Biochemist: Our target is a bacterial DUF433 domain-containing protein: MGKLFSEGITRTPGVCGGKACIAGHRVRVLDIVSWHEHQGMTPDEIVWHIPTITLADAYAALAYYHDHIAEIQQEMRDEAELEKEVRRNNPSPQASDRPNSTC

The starting binder is a nanobody, numbered sequentially along its chain: EVQLVESGGGLVQPGGSLRLSCAASRFTFTFYYMYWVRQAPGKGLEWVSEISPTGPDTKYPDSVKGRFTISRDNAKNTLYLQMNSLRPEDTAVYYCAANNVGRQLSPNLDFDYRGQGTLVTVSS

Backbone model:
Amino acid sequence: MGKLFSEGITRTPGVCGGKACIAGHRVRVLDIVSWHEHQGMTPDEIVWHIPTITLADAYAALAYYHDHIAEIQQEMRDEAELEKEVRRNNPSPQASDRPNSTC
Amino acid sequence: EVQLVESGGGLVQPGGSLRLSCAASRFTFTFYYMYWVRQAPGKGLEWVSEISPTGPDTKYPDSVKGRFTISRDNAKNTLYLQMNSLRPEDTAVYYCAANNVGRQLSPNLDFDYRGQGTLVTVSS
Repeated sequence: MGKLFSEGITRTPGVCGGKACIAGHRVRVLDIVSWHEHQGMTPDEIVWHIPTITLADAYAALAYYHDHIAEIQQEMRDEAELEKEVRRNNPSPQASDRPNSTC
Repeated sequence: EVQLVESGGGLVQPGGSLRLSCAASRFTFTFYYMYWVRQAPGKGLEWVSEISPTGPDTKYPDSVKGRFTISRDNAKNTLYLQMNSLRPEDTAVYYCAANNVGRQLSPNLDFDYRGQGTLVTVSS
């Protein structure tokens, strides 16, 4: 008797910012997609780095992604834009040499 | 061996700002939740901030929310904490810490890795 892919992925208010994640874990679907799609990692390589999740969990996240591509891709774009904005408002360590940051 | 090296601490007046940095090496940074925790003189560890491995999903306790901003640059393996509107009660040693994404934050704040800390003193 097998577990359905959708049963392994949840959205819970207050957990992972309400984003889709592996049930019982703080590993988001978009994290798996980032490692797999953007960093070229196989599901096996991902699970090697995260010993508390299973290969089935990694494939469930990827299956969820392919059923919700527009949603997940938009969330990833939103996080990328927020990350750029945070970096623009908090300059690199080289900028932290300015005198006013020491007193 | 894993290294987390904090910098940017110092003496600052109340109402001032500081930016802390943490250089991480010898582990795959993008698989880790990153944290700032602090220890005030004579007190236990207090969680200050959390950031997700691959994006800017962040959390703060009420004591620092709106004043502190955690960020990370995964291309440079560096974690940051921007601290604004500093108060004397923010005086502490600040530690950079990391947990594998598959682990949950322990009530005892027991991390996979923790740095040596950088002292922040907020005083007139």

How does it sit?

Structural biologist: All structures and binding effects here are computed, not measured. The binder's F31 nestles among the target's W35, M41, I46, H49 and I50. Its Y33, Y35 and E50 surround target R26, its P56 rests against a helix, and CDR3 hydrogen-bonds to target H49 and T52. Each variant is compared with its parent, the best design so far.

Biochemist: In CDR3, G102's backbone hydrogen-bonds to target T52. Would G102V hurt the binder's grip?

Structural biologist: Yes, predicted binding weakens, and no reliable pose emerges. Perhaps this spot needs glycine's small size or flexibility.

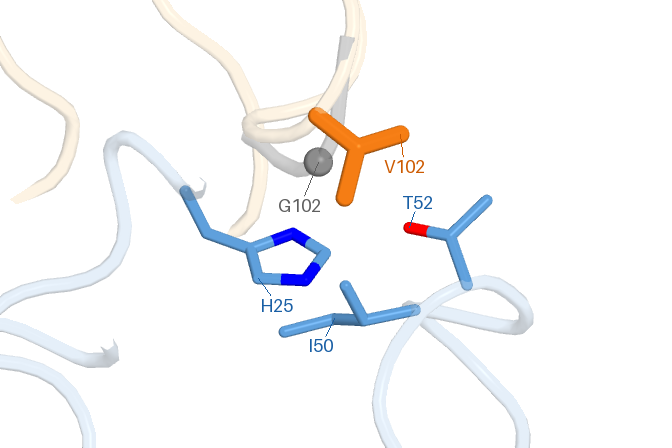
G102V near target H25, I50 and T52, with the old side chain gray, the new orange and target residues blue. In every panel, a dashed line is a polar contact in that particular model; only those that persist from model to model count as bonds in the text.

Biochemist: T54 in CDR2 hydrogen-bonds to target D31 and touches S34 and W35. Is T54G an upgrade?

Structural biologist: No, a predicted downgrade. The pose becomes uncertain; glycine may sacrifice packing and loosen the loop.

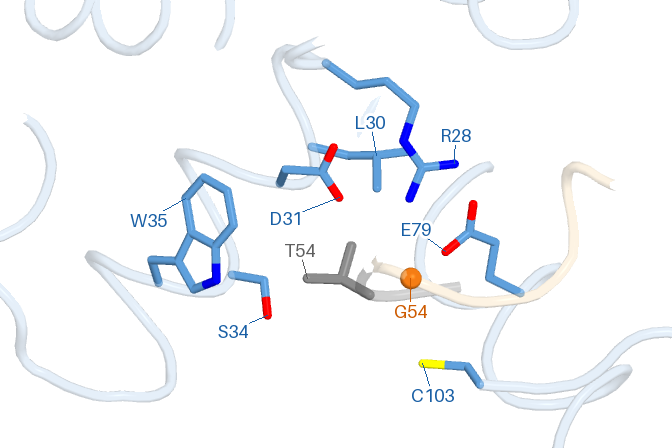
T54G near target D31, S34 and W35.

Biochemist: N99 in CDR3 makes no consistent target contact. How does N99L look?

Structural biologist: Promising: modelled binding improves, making this the parent. Leucine only grazes target R26, so the benefit may be indirect: binder K59 no longer sits near that like charge, although binder V101 leaves target W35.

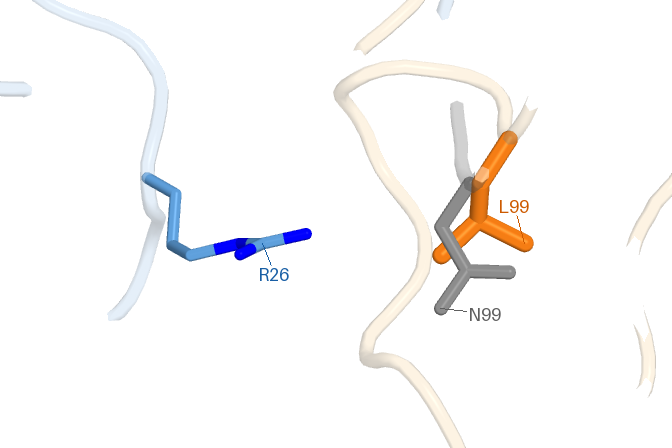
N99L near target R26.

Biochemist: P56 in CDR2 lies against target E79, L82 and E83. Which binds more tightly, P56K or the parent?

Structural biologist: The parent, by prediction. Lysine forms a salt bridge with E83 but leaves L82, the pose shifts, and binder Y33 and T54 lose hydrogen bonds. A long, charged side chain may fit poorly here.

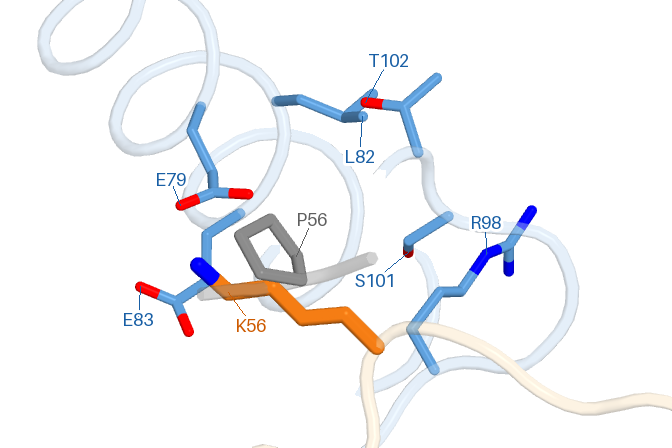
P56K near target E79, L82 and E83.

Biochemist: F31 in CDR1 occupies that largely hydrophobic patch around target W35. Does F31S change the binder's hold?

Structural biologist: Yes, the predicted hold is far weaker, with no dependable pose. Serine is probably too small and polar to replace the ring.

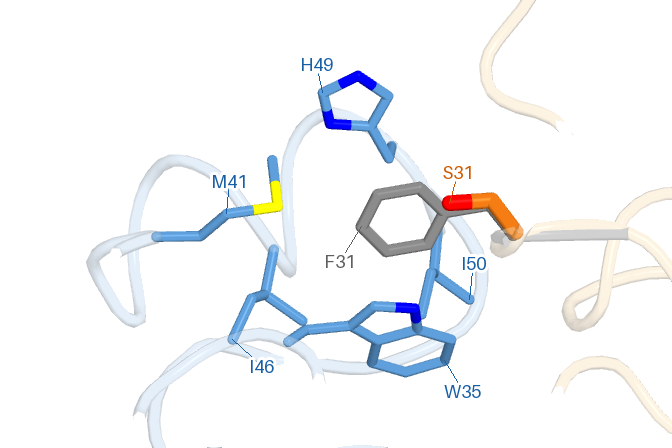
F31S laid onto the parent's pose, near target W35, M41, I46, H49 and I50.

Biochemist: Q104 in CDR3 leans on target R26. Would Q104K hurt?

Structural biologist: No, binding is expected to hold steady. Lysine hydrogen-bonds to target G24's backbone instead, apparently an even trade.

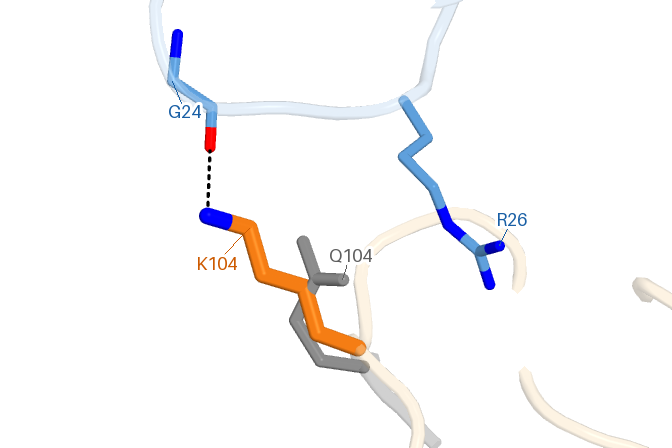
Q104K near target G24 and R26.

Biochemist: Binder L99 grazes target R26, and Q104 rests against it. Is L99Y with Q104E an upgrade?

Structural biologist: No, a predicted sideways move. Tyrosine still only brushes R26, glutamate finds no lasting partner, and framework Q82 meets target N90. Both swapped positions seem tolerant.

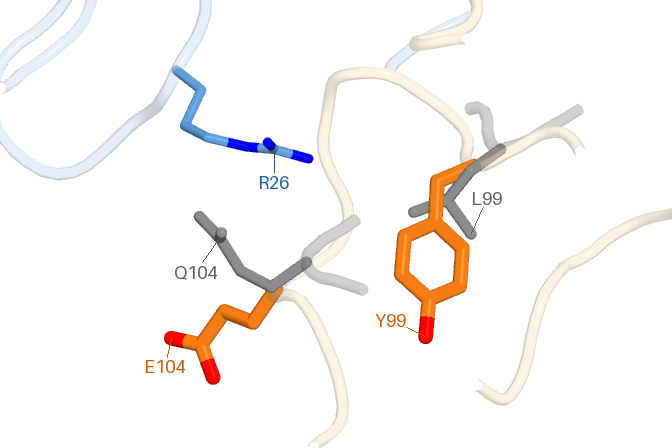
L99Y and Q104E near target R26.

Biochemist: Back to P56, against target E79, L82 and E83. How does P56V look?

Structural biologist: Very promising: computed binding improves greatly, and this becomes the parent. Valine keeps all three partners, perhaps fitting the helix while freeing the binder's backbone. Binder T54 switches its hydrogen bonding from target R28 and D31 to E79, and framework R19 and Y80 reach target P93. Binder Y33 loses its hydrogen bond again, so that seems dispensable.

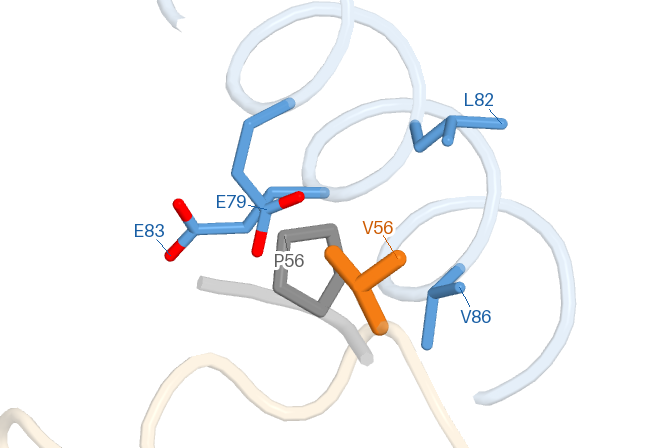
P56V near target E79, L82, E83 and V86.

Biochemist: F31 now touches target W35, M41, H49 and I50. Which binds more tightly, F31I or the parent?

Structural biologist: The parent, by a wide predicted margin. Isoleucine reaches only W35 and H49, suggesting that hydrophobicity without the ring's breadth is insufficient.

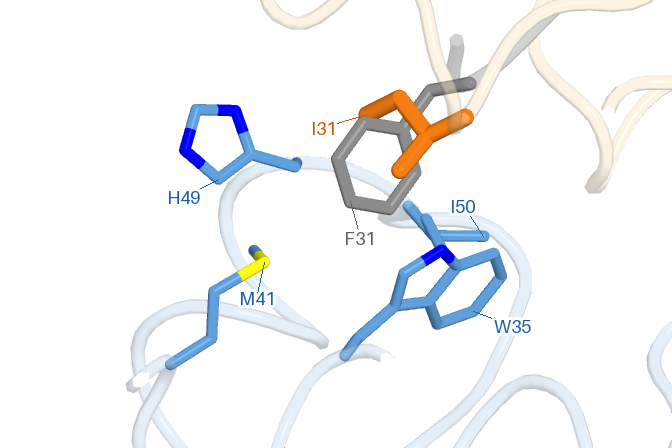
F31I near target W35, M41, H49 and I50.

Biochemist: G55 in CDR2 just brushes target V86. With G55P, does the binder hold on differently?

Structural biologist: Yes, its modelled hold weakens. Proline gains contact with target E83, which doesn't explain the decline; it may strain the loop.

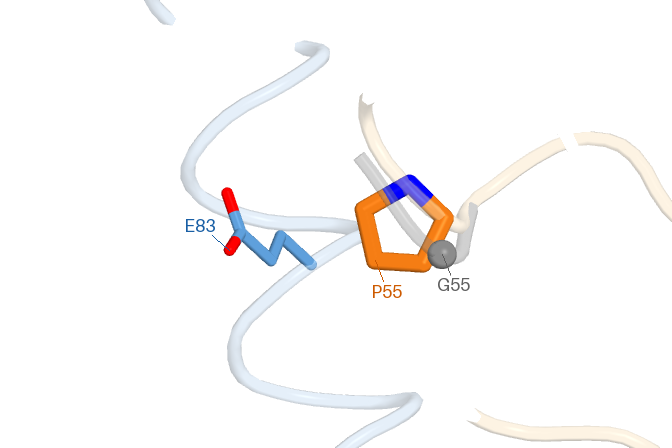
G55P near target E83.

Biochemist: In CDR1, T30 grazes target W35, beside F31 in its patch. Would T30F with F31Y hurt?

Structural biologist: Yes, predicted binding weakens. F30 meets target W35 and Q39, but Y31 lacks the contact with target M41. Its hydroxyl may be unwelcome, though neither swap is isolated.

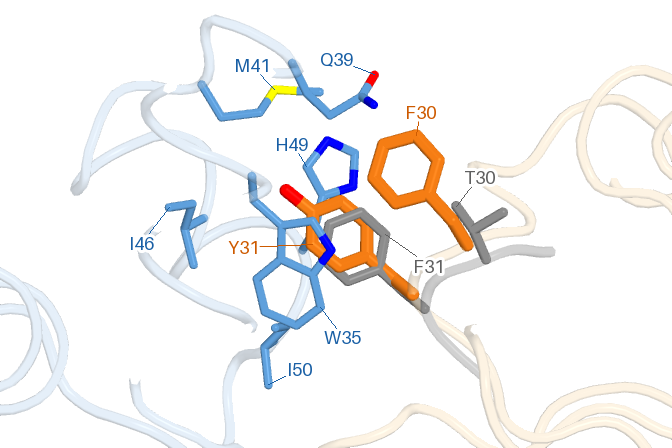
T30F and F31Y near target W35, Q39, M41, H49 and I50.

Biochemist: The binder's Y35, in CDR1, hydrogen-bonds to target R26. Is Y35W an upgrade?

Structural biologist: No, a computed downgrade. Tryptophan makes no stable contact, and binder R103 and Q104 also lose their interactions with R26. Tyrosine's hydroxyl probably helps position that arginine.

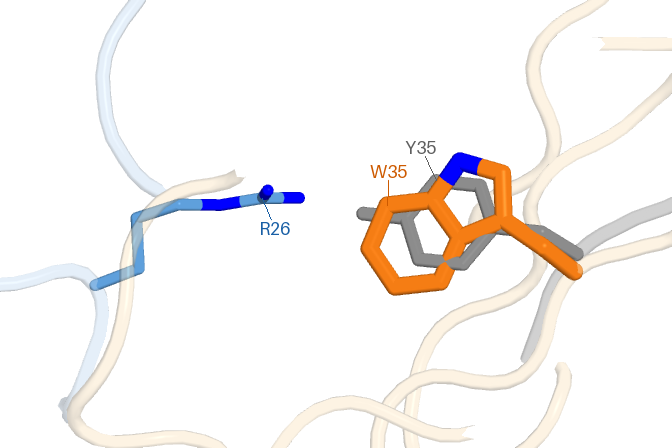
Y35W near target R26.

Biochemist: N100 in CDR3 hydrogen-bonds to target H49's backbone. How does N100R look?

Structural biologist: Very poor: predicted binding deteriorates sharply. No convincing pose remains, and arginine is probably too long to reproduce that bond.

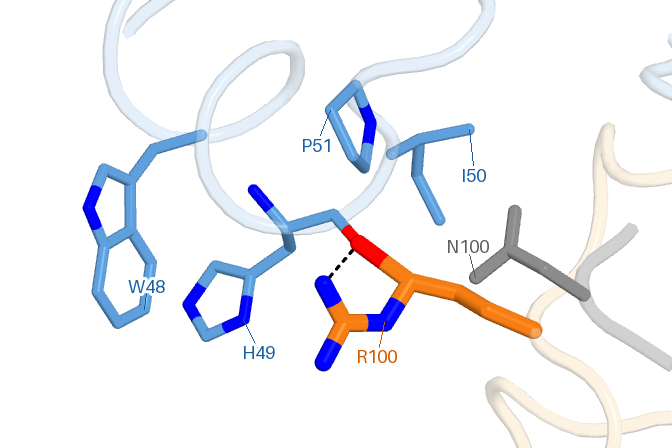
N100R near target W48, H49, I50 and P51.

Biochemist: T28 in CDR1 touches target H49, while P53 in CDR2 has no regular partner. Which binds more tightly, T28F with P53I or the parent?

Structural biologist: The variant is predicted to, and becomes the parent. F28 covers target W48 and H49, while I53 meets target W35. Added hydrophobic contact likely helps, but either swap or both could be responsible.

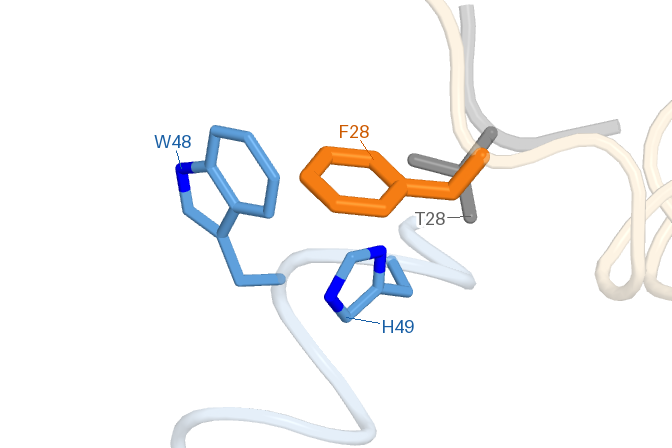
T28F near target W48 and H49.

Biochemist: V56 sits against target E79, L82 and E83, and CDR3's R103 hydrogen-bonds through its backbone to target R26. Does V56H with R103D change the hold?

Structural biologist: Yes, the modelled hold is much weaker. Histidine hydrogen-bonds to E79 but leaves E83, and binder T54 loses its packing against both. D103 keeps the backbone bond. Poorer helix packing is plausible, though the charge reversal could also matter.

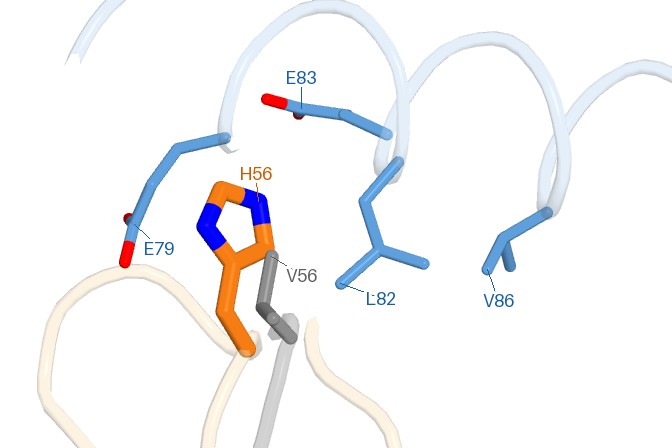
V56H near target E79, L82, E83 and V86.

Biochemist: F31 fills the patch around target W35, and G102 bonds to target T52. Would F31N with G102E hurt?

Structural biologist: Yes, predicted binding falls steeply, leaving no trustworthy pose. Losing either the ring or the glycine could contribute, judging by the single swaps.

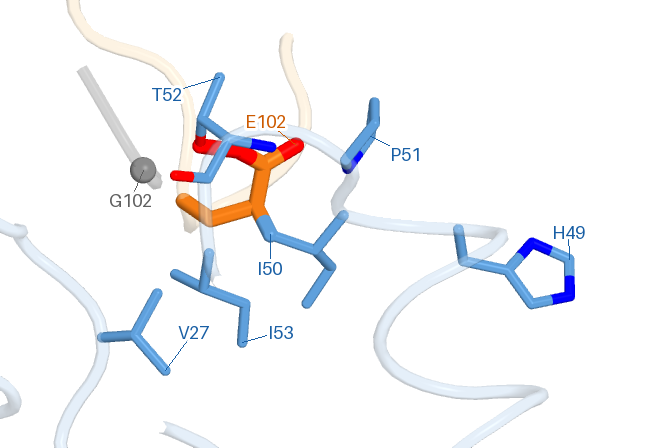
G102E near target V27, H49, I50, P51 and T52.

Biochemist: Returning to N100 and its bond to target H49's backbone, is N100A an upgrade?

Structural biologist: No, a large predicted downgrade. Alanine merely skims H49. Since both shorter and longer replacements suffer, asparagine's hydrogen bond probably matters.

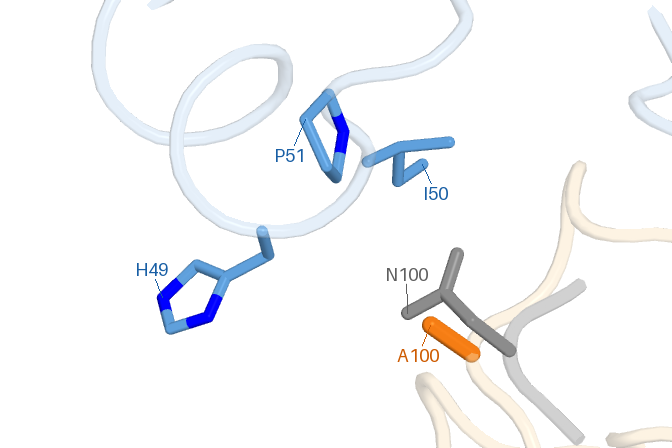
N100A near target H49, I50 and P51.

Biochemist: Which design comes out best overall?

Structural biologist: The one carrying T28F, P53I, P56V and N99L. It is predicted to bind far better than the start, with a confidently modelled interface: EVQLVESGGGLVQPGGSLRLSCAASRFFFTFYYMYWVRQAPGKGLEWVSEISITGVDTKYPDSVKGRFTISRDNAKNTLYLQMNSLRPEDTAVYYCAALNVGRQLSPNLDFDYRGQGTLVTVSS

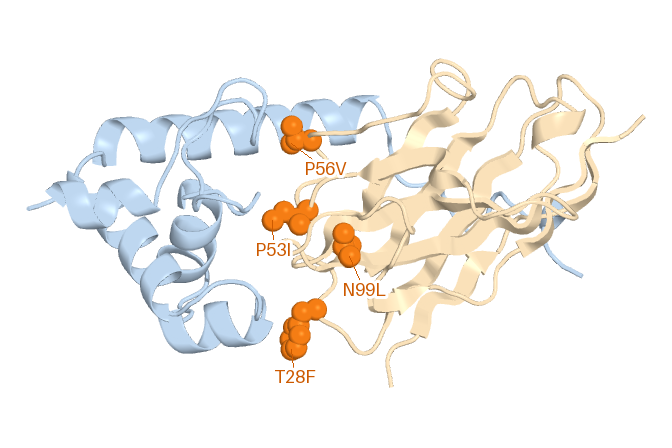
The whole final complex, target pale blue and binder pale orange, with side chains that differ from the start as orange spheres.

Biochemist: So what does this target want from a binder?

Structural biologist: The predictions favor phenylalanine at binder position 31, spanning target W35, M41, H49 and I50, with hydrophobic F28 and I53 as a pair extending the coverage. They favor compact, nonpolar valine at 56 against the target's E79–E83 stretch of helix, alongside T54 and G55.

Among polar contacts, they favor binder N100 for target H49's backbone, G102 for target T52, and Y35 for target R26, where binder E50 also keeps a salt bridge. Binder position 99 accepts leucine or tyrosine, and 104 tolerates either charge.

They argue against small or aliphatic replacements at 31, lysine at 56, glycine at 54, proline at 55, tryptophan at 35, added bulk at 102, and giving up the asparagine at 100.